The target is the putative aminoacrylate peracid reductase RutC.

Target sequence: MRRIFSGGIYEKKIGYCRAVVAGGFVHVAGTTAQGTDIPEDVEGQCRSALAAIEKALGEAGSGFSDVVRVTYYLPHAPDFEACWPLLAATFGDNPPAATMIECGLIDPKYRIEIEVTALARA

Starting binder: GEEREKLRAKLRLAIERLTEAVGFYGEMVARNERKIARSGDPNDPERQKKLAFAKRRLRDSKKARAEVIAALEALN

Structure prediction before any mutation:
């Protein structure tokens, strides 16, 4: 079992990490837009979250083509359509099983949170 | 003053965010170009649509970043 940390303050405070590699899978923690100046638009936030996810997958030896499950959490379900072209370009060649849910997120500035599980490649 | 320095800081953060977008979409363009080159069907509408999307976002991100850089330089 291998744990990947991103240096976030809450990793120590509440006991979580960016990703866990175990049992042939990479479990990436739910991810929002990164940094202190996040994009205001949902597509920009989606891109920022995907970039952080890609980094975590890469540290685990995997990539977007290895993702088998993705879950999208959005406070406003109509926002999801603005992300469709980006998501198709990201996952379309290796489409994962997907869920999208309308729900509140931990901070009202976030417009999307993304959670993925991928195959571990080595 | 303080207002001018707050604006400079905001512009620098925007440049960082746009630089991340440029890198992200640039990698997406490269990835899709490699897939098209390997496919033997360069006219696949879905692959062409994904490539066009990535190229448009890359172009727009580069343009936006250049504009913010110019705005920051105008404050100096």
């Amino acid at each position: 079992m291998r744990r990947i940390f991103s240096g976030g303050i809450y990793e120590k405070k509440i006991g979580y990490c960016r990703a866990v590699v175990a049992g042939g899978f990479v479990h990436v923690a739910g991810t929002t837009a990164q940094g202190t100046d996040i994009p205001e638009d949902v597509e920009g936030q989606c891109r920022s979250a995907l970039a952080a996810i890609e980094k975590a997958l890469g540290e685990a030896g995997s990539g977007f083509s290895d993702v088998v499950r993705v879950t999208y959490y959005l406070p406003h379900a109509p926002d999801f359509e603005a992300c469709w072209p980006l998501l198709a370009a990201t996952f379309g060649d290796n489409p994962p099983a997907a869920t999208m849910i309308e729900c509140g997120l931990i901070d009202p500035k976030y417009r999307i949170e993304i959670e993925v599980t991928a195959l571990a490649r080595a | 003053g303080e207002e001018r320095e707050k604006l400079r800081a905001k512009l620098r953060l925007a440049i960082e965010r746009l630089t991340e977008a440029v890198g992200f979409y640039g990698e997406m363009v490269a990835r899709n170009e490699r897939k098209i080159a390997r496919s033997g069907d360069p006219n696949d509408p879905e692959r062409q649509k994904k490539l066009a999307f990535a190229k448009r976002r890359l172009r727009d991100s580069k343009k936006a970043r250049a504009e913010v850089i110019a705005a920051l330089e105008a404050l100096n």

All structures and binding effects here are computed rather than measured, so they may be mistaken.

Do R17W and Y25E together cost us anything in binding to RutC? Yes, predicted binding falls sharply. In the starting design, our current lead, both positions lie on helix 1: Arg17 forms a salt bridge with the target's Asp37 and touches its Pro39, while Tyr25 rests against target Arg47. The mutant cannot be placed reliably on RutC, and either replacement could be responsible.

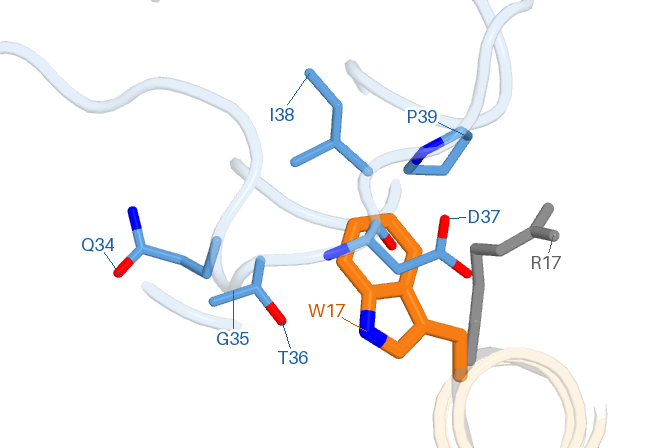
R17W overlaid on the earlier pose near target Asp37 and Pro39, with the old side chain gray, the new one orange and target residues blue. In every panel, a dashed line is a polar contact in that particular model; the discussion ignores those that don't recur across predictions.

Is F53Y positive, negative or null for affinity? Strongly negative, the prediction says. Phe53, on the binder's helix 2, sits against a nonpolar patch made of RutC's Pro85, Leu86 and Ala89. Tyrosine adds only a hydroxyl, yet no dependable binding mode remains, perhaps because a polar group is costly to bury there.

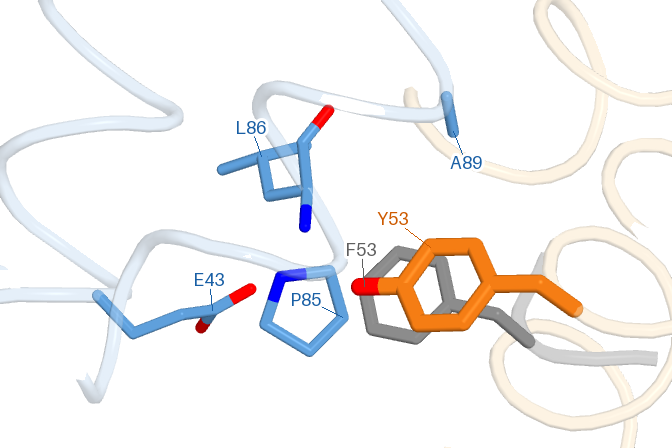
F53Y beside target Glu43, Pro85, Leu86 and Ala89.

How would binding shift if the binder took on E27R? It is predicted to strengthen greatly. Glu27 on helix 1 has no lasting contact, whereas arginine lies against target Glu54 and forms a salt bridge, plausibly turning repulsion into attraction. Nearby, the binder's Phe24 and Arg31 now reach target Phe64, and its Met28 reaches target Thr90. This mutant becomes the current lead.

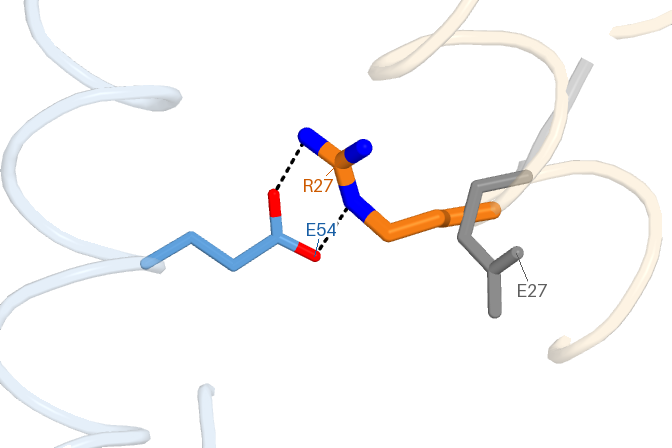
E27R beside target Glu54.

Relative to the current lead, is the mutant with R17S and E20Y a tighter or a looser binder? Much looser, by prediction. Serine is too short to copy Arg17's hold on the target's Asp37 loop, and tyrosine lacks the charge that pairs binder Glu20 with target Arg47. No convincing complex emerges, and we cannot divide the blame.

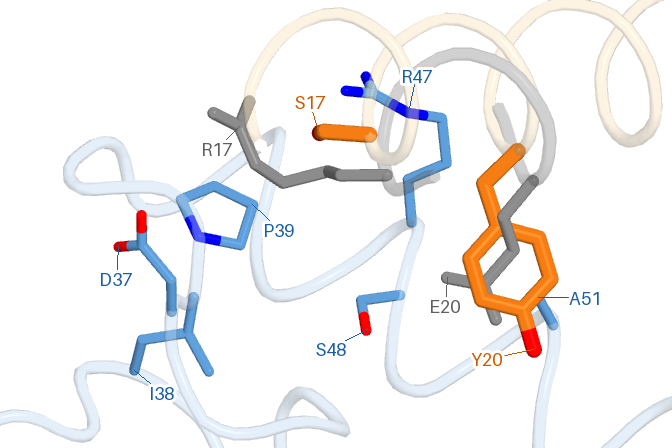
R17S and E20Y with target Asp37, Pro39, Arg47 and Ala51.

Do E20K and R27K compromise recognition of RutC? Yes, modelled recognition suffers badly. Lys27 keeps the salt bridge to target Glu54, but arginine's close fit is gone, as are the neighboring contacts that came with E27R. Lys20 loses glutamate's contacts with target Arg47 and Ala51, and its positive charge may be unwelcome near that arginine. Both replacements could contribute.

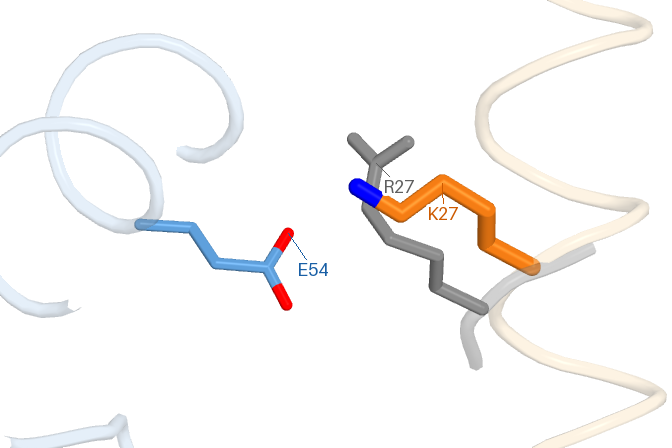
R27K beside target Glu54.

Does A14K cost us any binding? No, it gains predicted binding and becomes the current lead. This helix 1 position only grazes target Asp37, whether as alanine or lysine, so the contacts do not explain the gain. Longer-range attraction to the aspartate is one possibility.

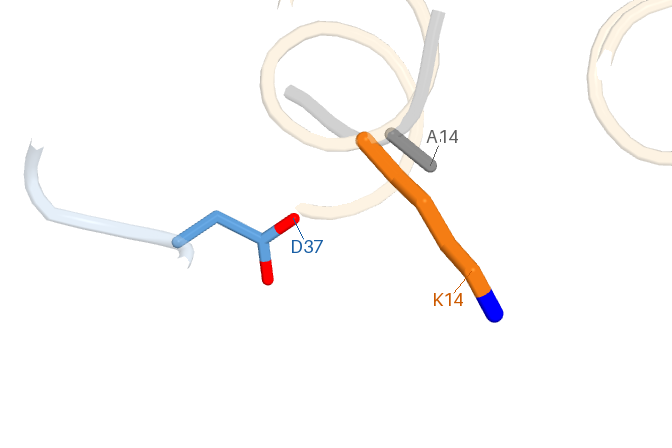
A14K near target Asp37.

Should we rate R17N positive, negative or null? Negative for computed affinity. Asparagine preserves the hydrogen bond to the backbone of target Asp37, but gives up the salt bridge and the packing along RutC's Asp37, Ile38 and Pro39. A short, neutral side chain apparently does only part of arginine's job.

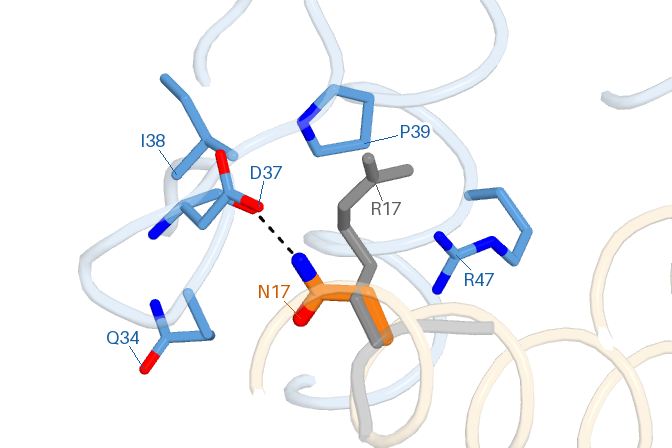
R17N with target Asp37, Ile38 and Pro39.

What happens to binding if the binder takes on R57W? It is expected to weaken greatly. Arg57 on helix 2 pairs with target Glu43, while tryptophan settles onto target Pro85, Leu86 and Ala89. Meanwhile the binder's Phe53, Lys50 and Met28 lose touch with the target's Pro85, Ala88 and Thr90, respectively. Besides sacrificing a salt bridge, the large ring seems to crowd an occupied patch.

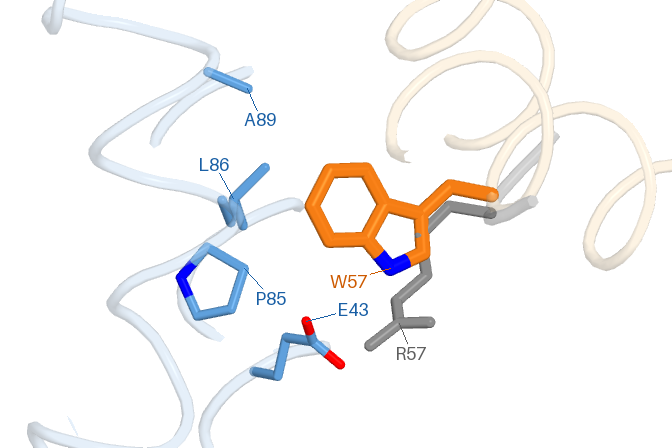
R57W with target Glu43, Pro85, Leu86 and Ala89.

Is the R27M mutant tighter or looser than the current lead? Far looser in the prediction, with no trustworthy placement on RutC. Methionine is long and flexible, but it cannot reproduce Arg27's salt bridge to target Glu54, which suggests that length without charge is not enough here.

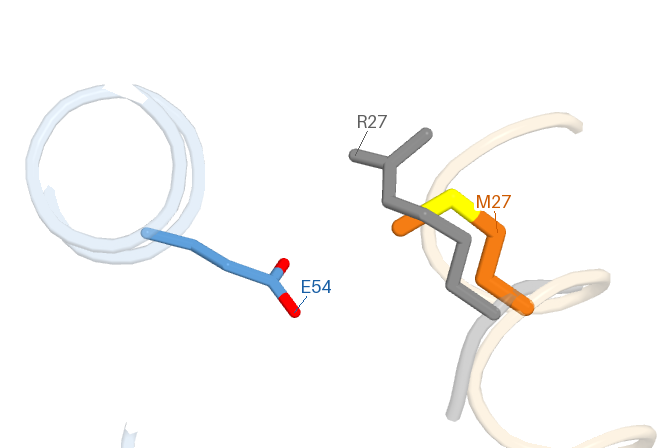
R27M beside target Glu54.

Does combining K35A with R57D compromise recognition? Yes, predicted recognition is severely compromised, and the binding mode becomes uncertain. Alanine trims a helix 1 lysine that touches target Asp93, and aspartate puts a negative charge where Arg57 paired with target Glu43. Repulsion is a plausible cause, but this mutant does not separate the two replacements.

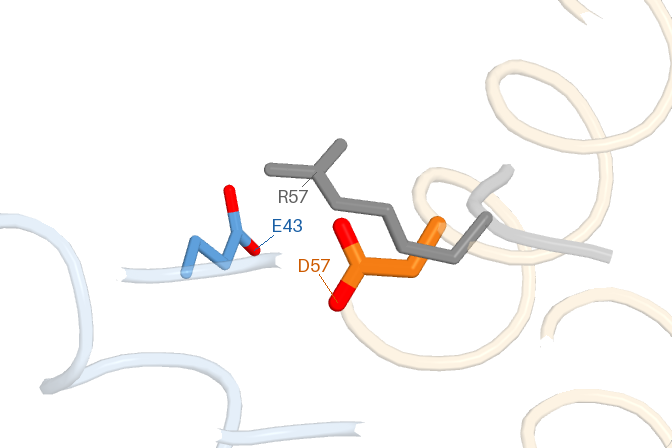
R57D beside target Glu43.

Does F53Y cost us anything now that the current lead carries E27R and A14K? Yes, it loses predicted binding. This time tyrosine holds the same contacts with target Pro85, Leu86 and Ala89, and even adds a hydrogen bond to target Glu43. That bond may not repay the cost of stripping water from the hydroxyl.

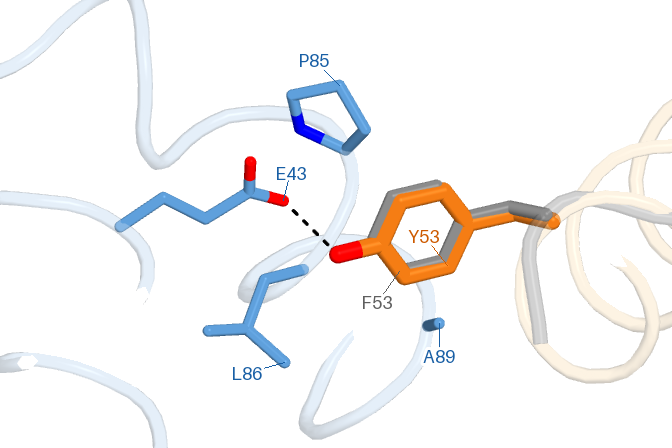
F53Y among target Glu43, Pro85, Leu86 and Ala89.

Are R17K and E20K together positive, negative or null for affinity? Strongly negative, as computed. Lys17 still pairs with target Asp37 but no longer reaches the adjoining Ile38 and Pro39, and Lys20 gives up target Arg47 and Ala51. Elsewhere, binder Phe24 slips off target Phe64, and a new contact between binder Lys50 and target Gly92 apparently cannot compensate.

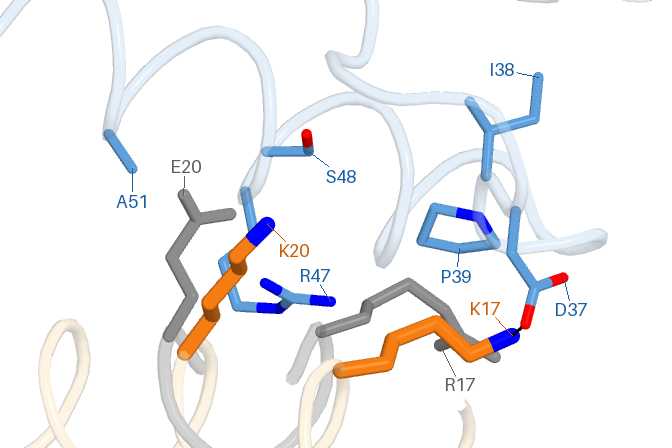
R17K and E20K with target Asp37, Ile38, Pro39, Arg47 and Ala51.

How would binding shift with M28R? It is predicted to weaken drastically, leaving no well-defined complex. Met28 on helix 1 nestles against the target's Ala89 and Thr90, and this largely nonpolar spot probably accommodates a bulky, charged group poorly.

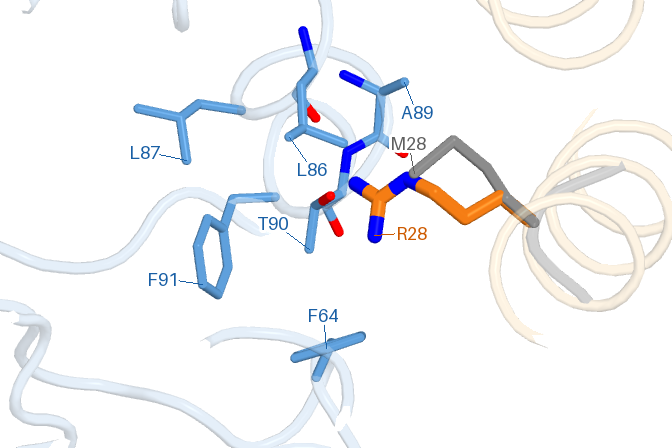
M28R overlaid on the earlier pose near target Phe64, Ala89 and Thr90.

Compared with the current lead, does R17K alone make a tighter or a looser binder? A much looser one, as modelled. Lysine keeps the charge but trades all of arginine's contacts with target Asp37, Ile38 and Pro39 for a hydrogen bond to the backbone of target Gln34. Arginine's reach and flat, hydrogen-bonding tip seem to matter beyond charge alone.

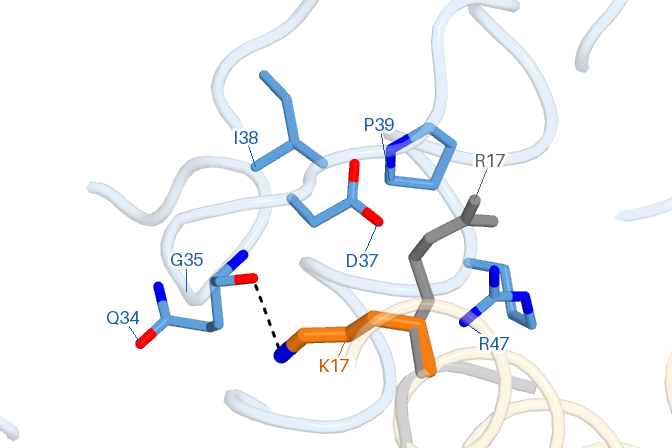
R17K with target Gln34, Asp37, Ile38 and Pro39.

Does M28H compromise recognition of the target? Yes, and heavily, according to the prediction. Histidine retains methionine's contacts with RutC's Ala89 and Thr90, adds one with its Phe64, and hydrogen bonds to that threonine. The contacts alone do not explain the loss, though a rigid, polar ring may suit this site less than a pliable, nonpolar chain.

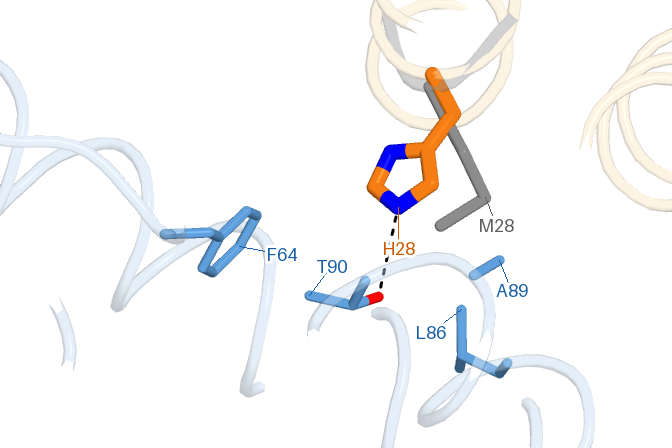
M28H with target Phe64, Ala89 and Thr90.

Is there a binding cost to R17P? Yes, predicted binding drops. Proline only brushes the target's Asp37 and Arg47, giving up arginine's grip on the loop, and it may also strain helix 1. The contacts leave it unclear why proline and asparagine do less harm here than lysine.

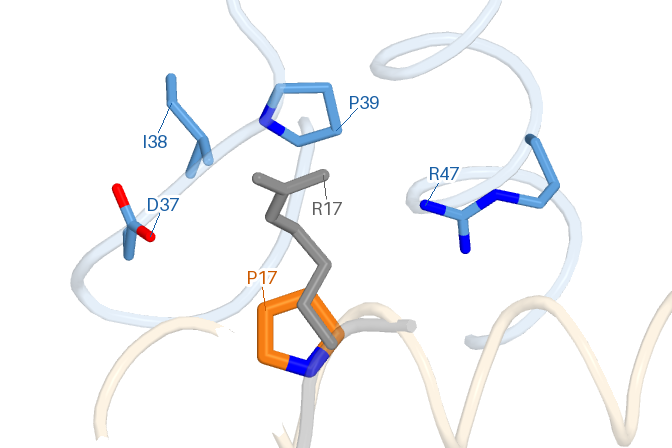
R17P near target Asp37, Pro39 and Arg47.

How do M28L and K35A together rate for affinity: positive, negative or null? Positive, by prediction, and both enter the current lead. Leu28 keeps the contacts with target Ala89 and Thr90, and Ala35 still touches target Asp93. Binder Asn32 gains a hydrogen bond to the backbone of target Ala89, while binder Phe53 loses contact with that alanine. Leucine may fit the nonpolar site better, and both new residues favor helices, but neither can claim the credit alone.

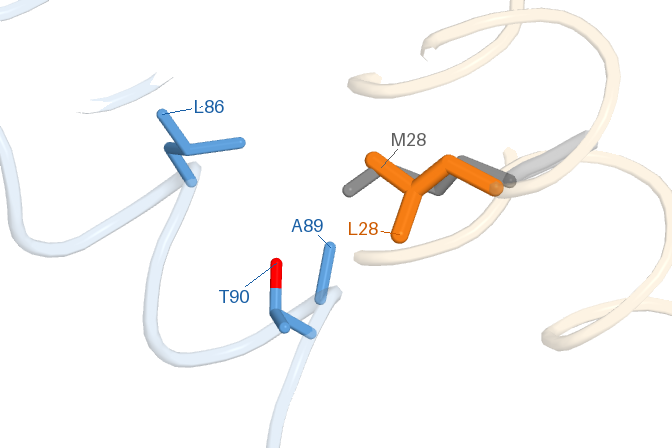
M28L with target Leu86, Ala89 and Thr90.

How would binding shift if the binder took on R47L? It is expected to stay about the same, so the current lead stands. The binder's own Arg47, on helix 2, forms a salt bridge with target Asp93, whereas leucine finds no stable partner. Binder Lys50 also loses its bridge to that aspartate, but binder Arg38 forms one, and the binder's Arg31 and Asn32 pack against target Thr90 and Ala89. These adjustments may offset the losses.

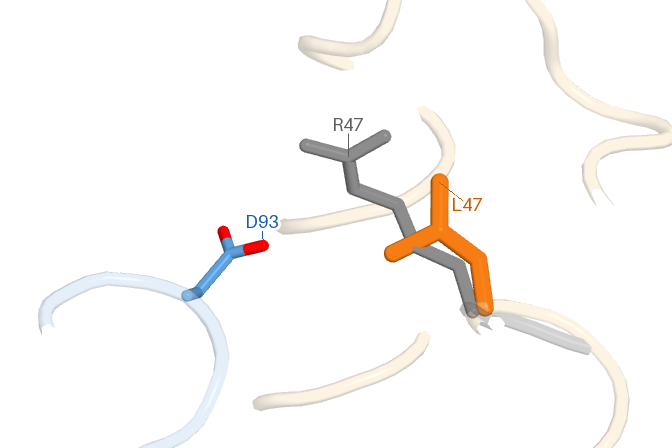
The binder's R47L near target Asp93.

Relative to the current lead, is the R47A mutant tighter or looser? Neither; computed affinity roughly matches, and the replacement is not kept. Alanine loses the contact with target Asp93 and nothing new appears elsewhere, suggesting that this salt bridge adds little.

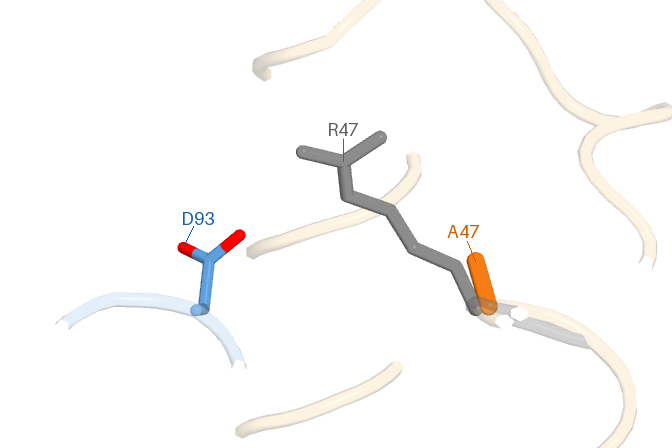
The binder's R47A near target Asp93.

The best design overall carries A14K, E27R, M28L and K35A. Its interface is modelled with confidence, and it is predicted to bind far better than the starting design.

Final binder: GEEREKLRAKLRLKIERLTEAVGFYGRLVARNERAIARSGDPNDPERQKKLAFAKRRLRDSKKARAEVIAALEALN

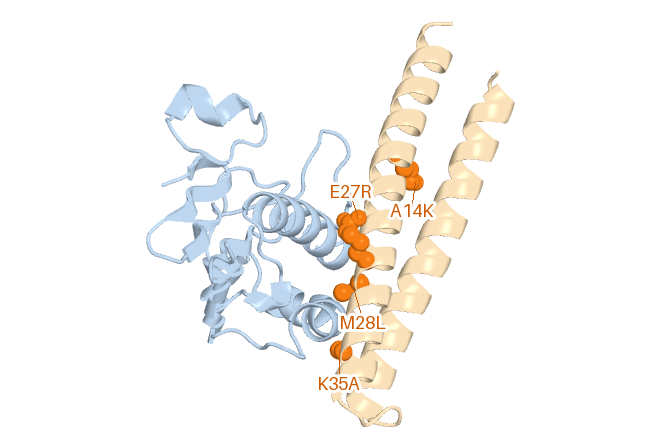
The whole final complex, with RutC pale blue, the binder pale orange and side chains that differ from the start as orange spheres.

Against RutC, the predictions favor a nonpolar center surrounded by well-matched charges. Arginine is preferred at binder positions 17, 27 and 57, facing the target's Asp37 loop, Glu54 and Glu43. Glutamate at binder position 20 complements target Arg47, although the evidence comes only from double replacements. Lysine at binder position 14 helps without a clear contact, while binder position 47 tolerates leucine or alanine.

In the center, the favored binder keeps Phe24 against the target's Leu50, Ala51, Phe64 and Leu86, with Tyr25 alongside on target Arg47. It has phenylalanine at 53 for target Pro85 and Leu86, and a nonpolar chain at 28 for target Ala89 and Thr90, with Leu28 plus Ala35 faring best. The predictions argue against polar or charged groups at binder positions 28 and 53, a bulky ring at 57, and treating lysine as a stand-in for Arg17, even when such replacements offer new contacts.